The binder covered a mostly helical surface of the flagellar protein FliJ from Thioalkalivibrio sp., where a patch of aromatic and leucine side chains was bordered by arginines and acidic residues.

Target sequence: MTRSKRMQPVARVAENRQQDAARTLGERQRALEEQLRRLEQLTEYRGDYASRFEDGAEWIGLNVRDYRLFLSRLNEAIEEQAARVERARAELEKSHGRWTECRVRQDAVGKAMDRFEEEERLEEKRRDQAENDEFGQRGGPPRR

Starting minibinder, 64 residues: MEFLRFFLRMYKIFSHNYREYEEEAKSSPSSSSEDSSSPPPLSDIFESLASILLRMIRRAFKAR

Predicted complex (target, then binder):
Amino acid sequence: MTRSKRMQPVARVAENRQQDAARTLGERQRALEEQLRRLEQLTEYRGDYASRFEDGAEWIGLNVRDYRLFLSRLNEAIEEQAARVERARAELEKSHGRWTECRVRQDAVGKAMDRFEEEERLEEKRRDQAENDEFGQRGGPPRR
Amino acid sequence: MEFLRFFLRMYKIFSHNYREYEEEAKSSPSSSSEDSSSPPPLSDIFESLASILLRMIRRAFKAR
């Protein structure tokens, strides 16, 4: 069994790991984008809410306490959503690092296999040339 | 009525986000149900927001 053939299972594992890491990276990117969307939505709503109540507080039933309580709870939701964004960023960063490690490994294994295959091809070519030279020097096929 | 339109927009946003947050919490593998920290604190906050908003609307209709 050639060295390049012994390397094929290693290369297959490295490729599978890189594919898994790429899939996870895409999932983390989409998760971060969704968390950012939710944060933008809450922040825009808070701005709308505060602006409208400054212009027409009487339409909220003349209860400043309820207005302030709602705004306080909305601020809590925004803070928690911001924390979710930061956790998604951290997970994305981890997945990006793992993807990079898997890609470097895959490239290294692939380069090693390419070198082994080239060496084996060159060794076969040298052997074939030496056999042809020996055959021609001896003046014909072996007597047998 | 601007107040009613604002409420309907708010209700749609919270209803949509509340459902998504509940589905996220159920499918999250990091959820440790034995941990005393609540896994979906955002869903609890949204429920509170909806309750406060409904109270404000009831008062607005009574004041009319």

The binder's first helix lay along the target from Arg38 to Trp59, and its second covered the stretch from Asp66 to Arg84. All structures and binding effects here were computed by prediction, not measured. Each round edited the working design, meaning the best design up to that point.

## Round 1: F14N/R59Y

F14N/R59Y changed both binder helices: Phe14 had rested against target Phe70, and Arg59 had formed a salt bridge with target Asp66. The pair was predicted to render the binder far less potent at binding the target, and it was dropped.

The variant could not be placed with confidence. Exchanging an aromatic ring for a small amide and removing a charge partner could both have been costly, but their effects could not be separated.

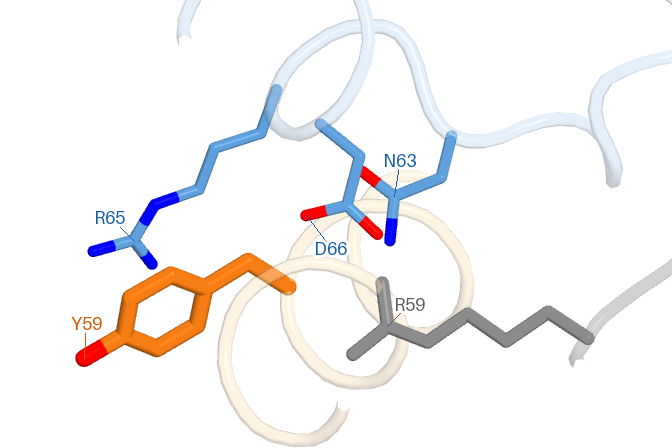
R59Y near target Asn63, Arg65 and Asp66, with the variant laid onto the earlier pose (old side chain gray, new one orange, target residues blue). The close-ups each come from a single predicted structure, whose polar contacts are dashed; only those that persist from model to model count as bonds in the text.

## Round 2: F7L/S48E

Before F7L/S48E, binder Phe7 in the first helix had no consistent target contact, while Ser48 in the second hydrogen-bonded to target Arg73. The edits seemed to help predicted binding, and both entered the working design.

Leu7 also lacked a steady partner, whereas Glu48 lay against Arg73 and formed a salt bridge with it. That charge pairing was the likelier cause, although neither edit was tested alone and other contacts moved too, with binder Phe14 now reaching target Leu74.

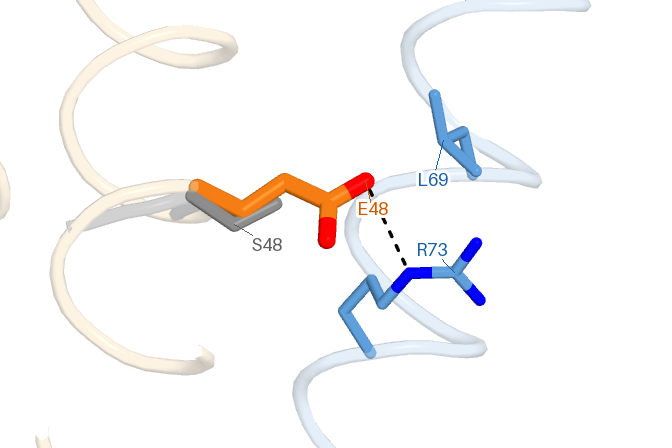
S48E beside target Leu69 and Arg73.

## Round 3: I13V/L49D

I13V/L49D replaced binder Ile13, which touched target Tyr45, and binder Leu49, which sat midway along the second helix against target Phe70, Arg73 and Leu74. Placed in the working design, the pair shifted modelled binding very unfavorably and was discarded.

No reliable bound arrangement emerged. Burying a carboxylate against Phe70 and Leu74 would carry a high cost in lost hydration, making L49D the stronger suspect, though the shorter Val13 may have contributed.

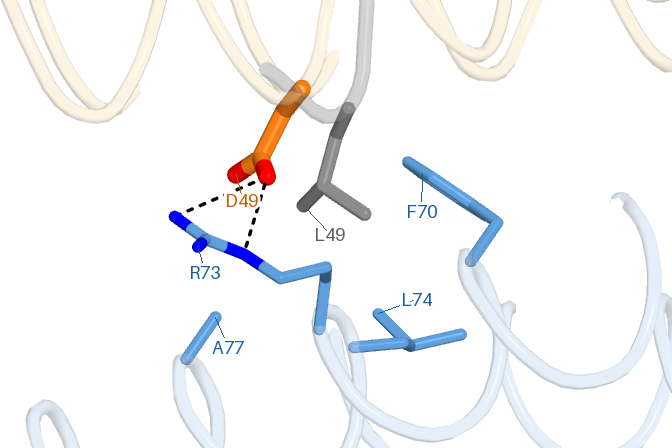
L49D with target Phe70, Arg73, Leu74 and Ala77.

## Round 4: R9Q/I52L

R9Q/I52L altered binder Arg9, close to the like charge of target Arg52, and binder Ile52, which leaned on target Leu69 and Phe70. The prediction was for a less potent binder than the working design, so neither edit was kept.

Gln9 had no persistent contact, and Leu52 retained both partners. Elsewhere, binder Glu2 came near target Glu58. That repulsion or leucine's different branching might have mattered, but the contacts gave no clear explanation.

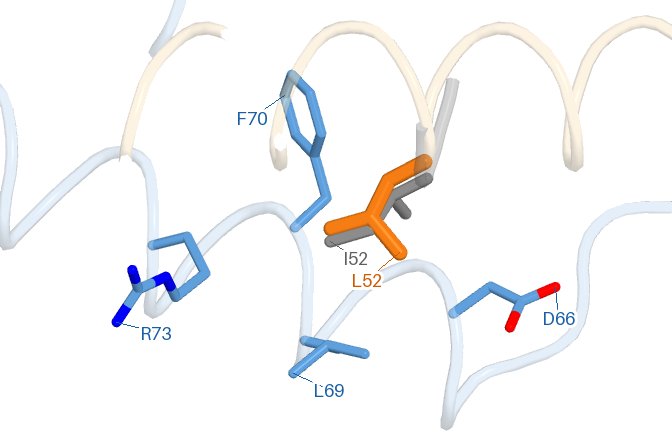
I52L among target Asp66, Leu69, Phe70 and Arg73.

## Round 5: L49H

L49H changed only the binder leucine that lay against target Phe70, Arg73 and Leu74. It seemed to hurt computed binding severely, and Leu49 stayed.

The complex was too uncertain for contacts to be read. A rigid, polar imidazole probably fitted this nonpolar site poorly. Unlike round 3, this showed that an edit at position 49 alone could undo the predicted interface.

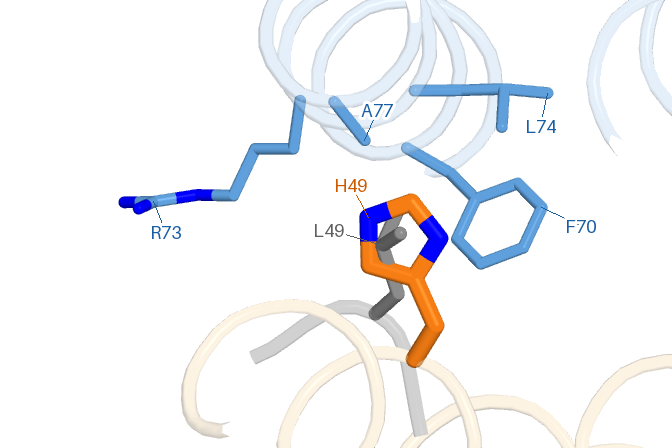
L49H with target Phe70, Arg73, Leu74 and Ala77.

## Round 6: E48P/L49M

E48P/L49M replaced neighbors in the binder's second helix: Glu48, paired with target Arg73, and Leu49, against target Phe70, Arg73 and Leu74. Together they shifted predicted binding unfavorably and were set aside.

Met49 kept the leucine's partners, but Pro48 only grazed Arg73, and binder Leu42 lost target Ala77. Proline removes the charge and lacks the backbone hydrogen that helps hold a helix together, so it was the more plausible cause. Methionine's own effect remained unknown.

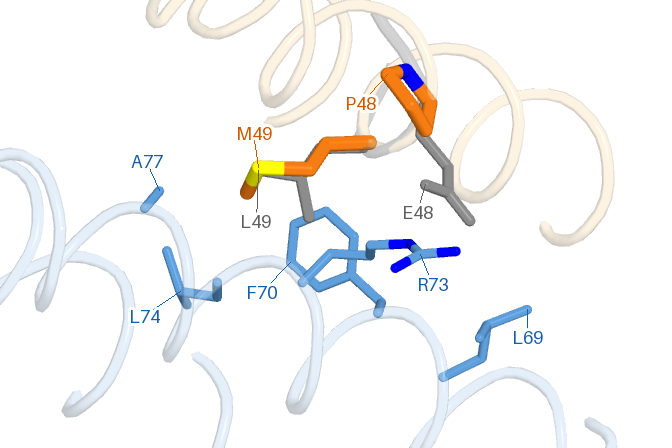
E48P/L49M beside target Leu69, Phe70, Arg73, Leu74 and Ala77.

## Round 7: I45F

I45F enlarged a residue of the binder's second helix that rested on target Arg73, Glu76 and Ala77. It was expected to render the binder less potent, and Ile45 was retained.

Phe45 touched Glu76, Ala77 and Glu80 but not Arg73, while binder Tyr21 lost its hydrogen bond to target Gln81 and its contact with Arg84. The ring may have been too bulky to sit there without disturbing this end of the interface.

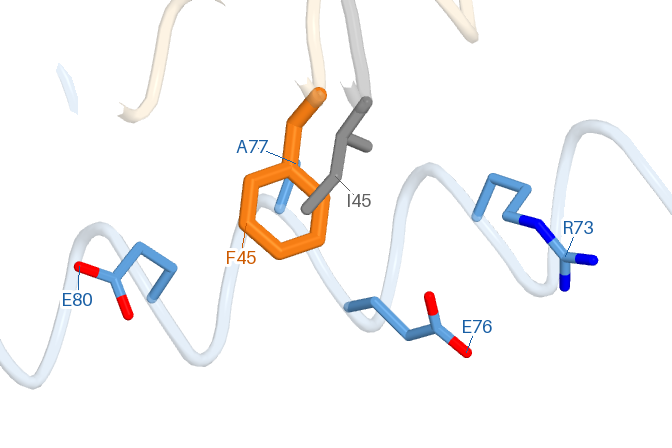
I45F with target Arg73, Glu76, Ala77 and Glu80.

## Round 8: F14L

Before F14L, binder Phe14 spanned target Tyr45, Phe70 and Leu74. In the prediction, the edit seemed to hurt binding, and it was not adopted.

Leu14 reached only Phe70. Nonpolar character alone was apparently insufficient, and the longer, flat ring seemed necessary to engage both target helices at once.

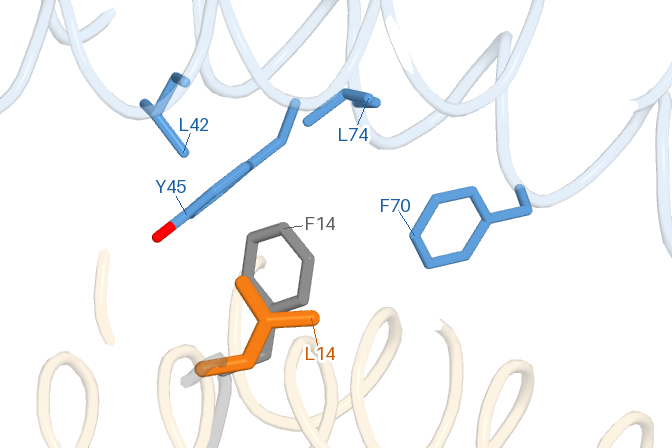
F14L among target Leu42, Tyr45, Phe70 and Leu74.

## Round 9: F3M/P41K

F3M/P41K changed binder Phe3, which met target Trp59 at the start of the first helix, and binder Pro41, a loop residue without a steady partner. The pair shifted computed binding favorably and was carried forward.

Met3 contacted target Glu58 and Leu62 as well as Trp59, and binder Met56 also reached Trp59. Lys41 gained no lasting contact. Flexible methionine may have followed this surface better than a rigid ring, though an indirect benefit from the loop edit could not be excluded.

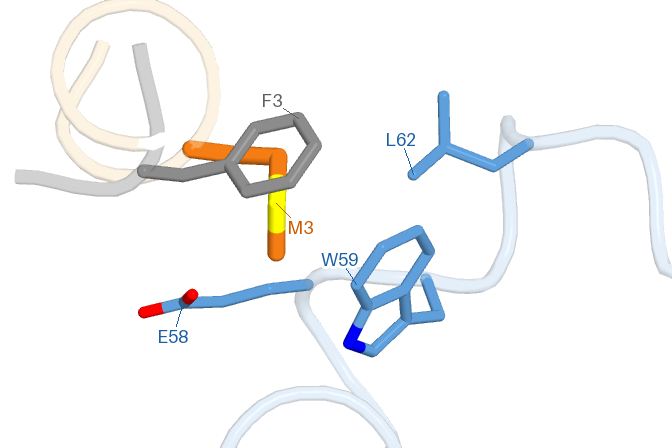
F3M beside target Glu58, Trp59 and Leu62.

## Round 10: M56Q

M56Q put an amide in the binder's second helix where methionine had touched target Tyr49, Trp59, Leu62 and Asp66. It was predicted to make the binder more potent and joined the working design.

Gln56 stayed against Asp66 and hydrogen-bonded to Tyr49. Giving the tyrosine a polar partner plausibly outweighed both the reduced nonpolar contact and the loss of binder Tyr21's hydrogen bond to target Gln81.

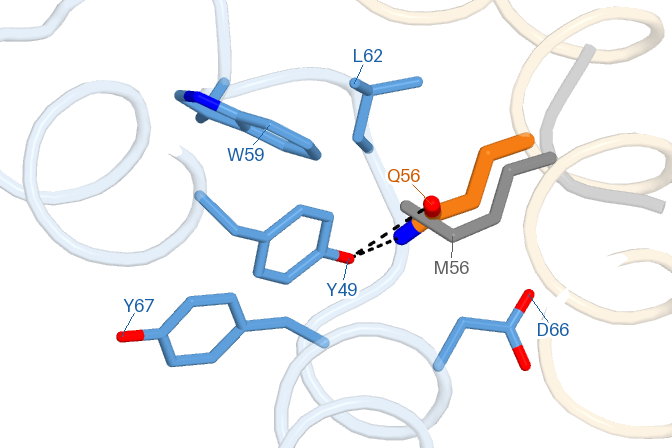
M56Q among target Tyr49, Trp59, Leu62, Asp66 and Tyr67.

## Round 11: N17L

N17L replaced an asparagine in the binder's first helix that only brushed target Leu42 and Tyr45. The edit seemed to help modelled binding and was kept.

Leu17 touched the same residues just as lightly, so its own contacts did not explain the gain. Binder Met3 added target Arg52, and binder Tyr21 regained its hydrogen bond to Gln81. Leucine favors helices more than asparagine does and may have steadied this one.

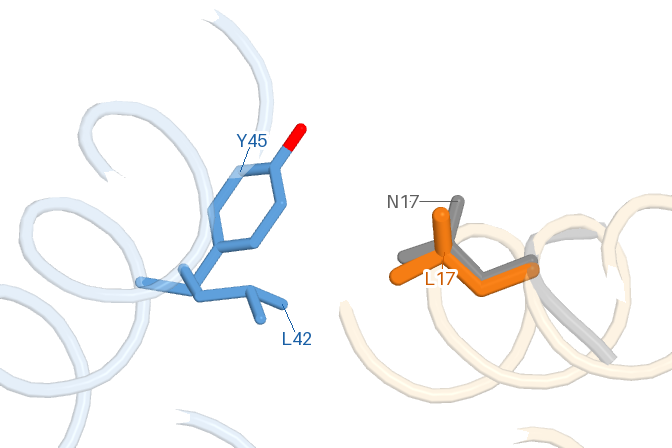
N17L near target Leu42 and Tyr45.

## Round 12: L42V

L42V shortened the binder's own Leu42, which lay on target Ala77, Glu80 and Arg84 at the start of the second helix. In the working design it shifted predicted binding unfavorably, so the leucine remained.

Val42 held only Glu80. Valine probably lacked the reach to cover this site, and new contacts elsewhere, including binder Phe46 with target Ala77, did not appear to compensate.

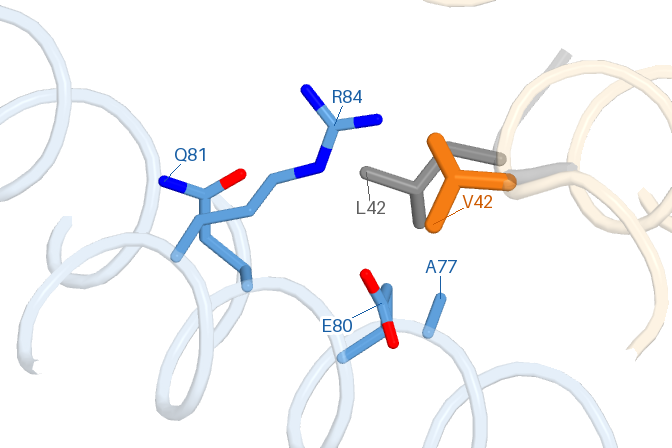
L42V with target Ala77, Glu80, Gln81 and Arg84.

## Round 13: F14W/I45P

F14W/I45P changed binder Phe14, against target Tyr45, Phe70 and Leu74, and binder Ile45, against target Arg73, Glu76 and Ala77. The resulting binder was computed to be less potent and was dropped.

Trp14 met target Leu42 and Tyr45 but left Phe70 and Leu74, and Pro45 kept only Glu76. Binder Tyr21 and Phe46 also lost contacts. An oversized indole and a proline-distorted helix were both credible causes.

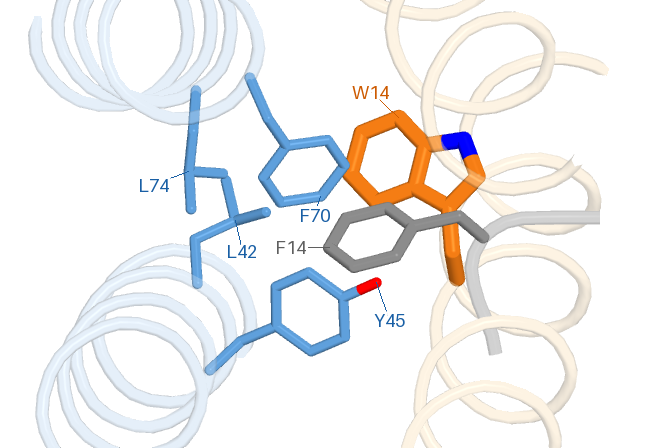
F14W among target Leu42, Tyr45, Phe70 and Leu74.

## Round 14: F46R/E48R

F46R/E48R placed arginines at binder Phe46, which touched target Leu42, and Glu48, the salt-bridge partner of target Arg73. The pair seemed to hurt predicted binding greatly and was rejected.

No dependable placement was found. Arg48 would have faced a like charge, and Arg46 would have brought charge into a nonpolar contact. Either might have been responsible.

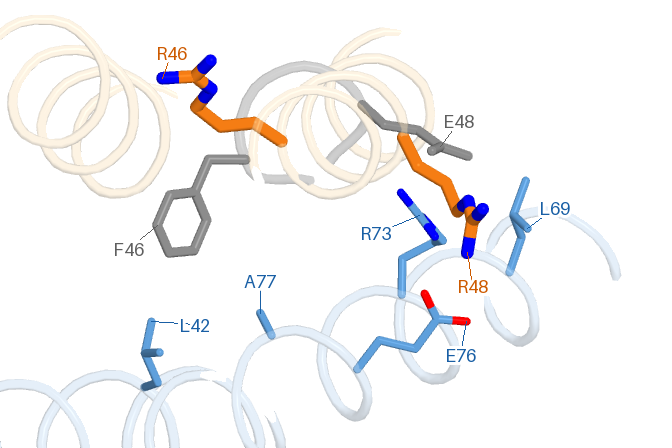
F46R/E48R laid onto the earlier pose, with target Leu42, Leu69, Arg73, Glu76 and Ala77.

## Round 15: D35E

D35E lengthened an acidic residue in the binder's loop that had no regular contact with the target. It left computed binding about where it was, and Asp35 stayed.

Glu35 found no partner either, as might be expected for a conservative edit away from the interface. Binder Met3 lost its contact with target Arg52 at no evident cost.

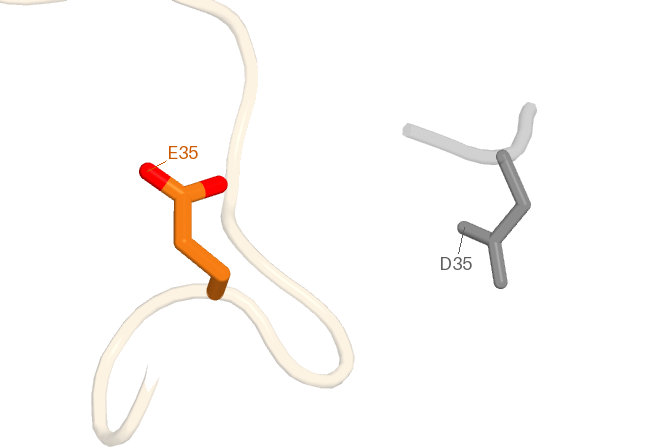
D35E with the old binder laid onto the new pose and no target residue near enough to draw.

## Round 16: E48D

E48D shortened the binder side chain that lay against target Arg73 and paired with its charge. The binder was predicted to be about equally potent, and the working design kept Glu48.

Asp48 preserved both the contact and the salt bridge. Taken with the serine, proline and arginine variants, this suggested that negative charge mattered more here than length.

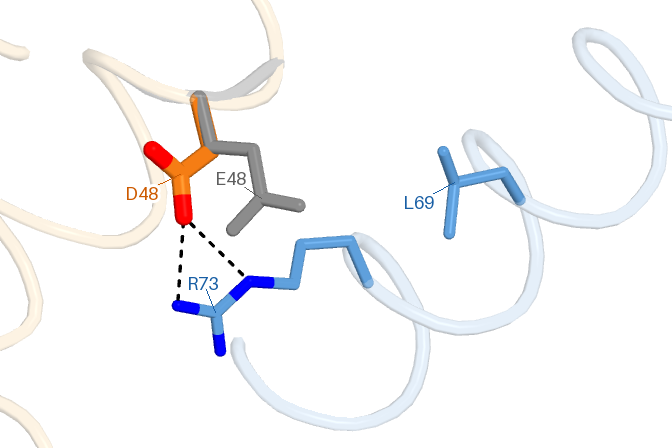
E48D beside target Leu69 and Arg73.

## Round 17: I13K

I13K introduced a charge where binder Ile13 rested on target Tyr45. It seemed not to matter for modelled binding and was not carried forward.

Lys13 still lay on Tyr45, and binder Leu17 settled against that ring too. Lysine's hydrocarbon stem could probably stand in for isoleucine while its charged tip stayed in water.

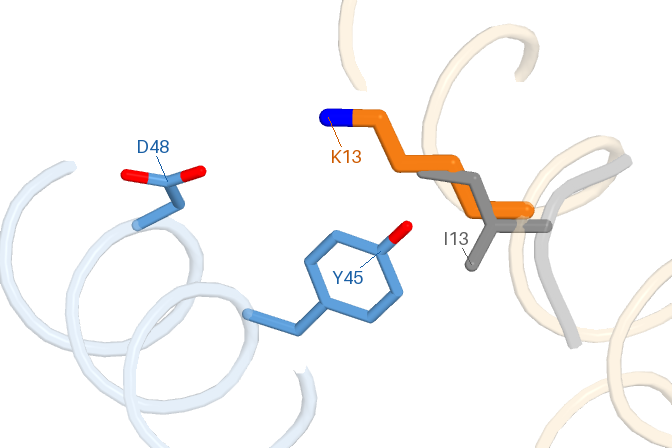
I13K near target Tyr45 and Asp48.

## Round 18: E2D/E24I

E2D/E24I edited opposite ends of the binder's first helix. Glu2 had skimmed target Arg52 and Glu58, while Glu24 formed salt bridges with target Arg38 and Arg84. The pair left predicted binding roughly unchanged, and neither edit was kept.

Asp2 lightly touched Arg52, Ile24 had no stable contact, and binder Tyr21 switched its hydrogen bond from target Gln81 to Arg38. The lost salt bridges may have been worth little, as is common for exposed ones, or the other changes may have offset them.

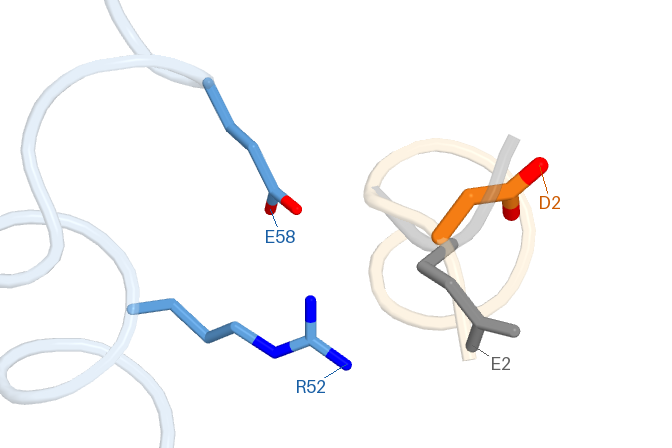
E2D near target Arg52 and Glu58.

## Round 19: I13K/A60V

I13K/A60V changed binder Ile13, on target Tyr45, together with Ala60, which sat late in the second helix without a consistent contact. The binder was expected to be about as potent as the working design, which stayed as it was.

Lys13 again kept Tyr45, and Val60 only just reached target Leu62. Since I13K alone had been neutral, the valine apparently added little.

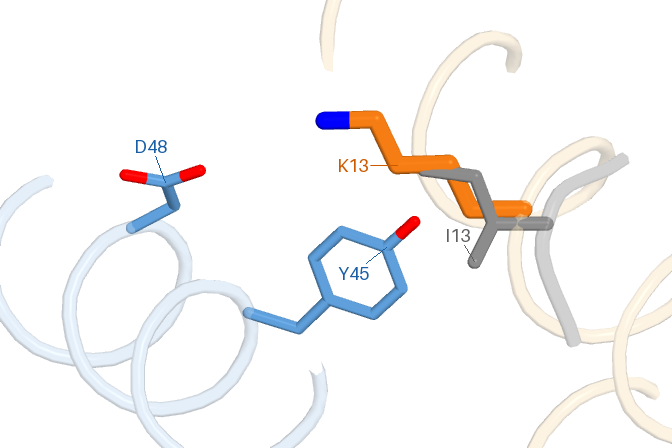
I13K with target Tyr45 and Asp48.

## The best design and what the target favored

The best design was the one reached in round 11, carrying F3M/F7L/N17L/P41K/S48E/M56Q. It was predicted to bind far better than the starting design, and its interface was modelled with confidence.

Final sequence: MEMLRFLLRMYKIFSHLYREYEEEAKSSPSSSSEDSSSPPKLSDIFEELASILLRQIRRAFKAR

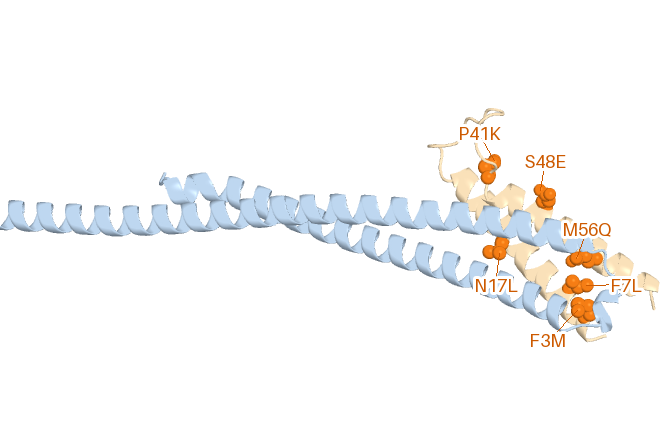
The final complex, with the target pale blue, the binder pale orange and the side chains that differ from the start as orange spheres.

The predictions favored a closely fitted nonpolar center, with binder Phe14 spanning target Tyr45, Phe70 and Leu74, and binder Leu49 against Phe70, Arg73 and Leu74. Near target Ala77, they preferred leucine to valine at binder position 42 and isoleucine to phenylalanine at 45.

Around that center, they favored an acid of either length at binder position 48 for target Arg73, glutamine at 56 for target Tyr49, and leucine at 17. Binder Met3 by target Trp59, Phe46 on Leu42, Ile52 on Leu69 and Phe70, and Arg59 with Asp66 also looked worth keeping, though each was tested only in a pair. Binder positions 2, 13, 24, 35 and 60 tolerated the edits tried.

The predictions argued against polar or charged side chains in the nonpolar center and against resizing Phe14. On the evidence of paired edits, they also disfavored proline within the second helix and a positive charge facing target Arg73.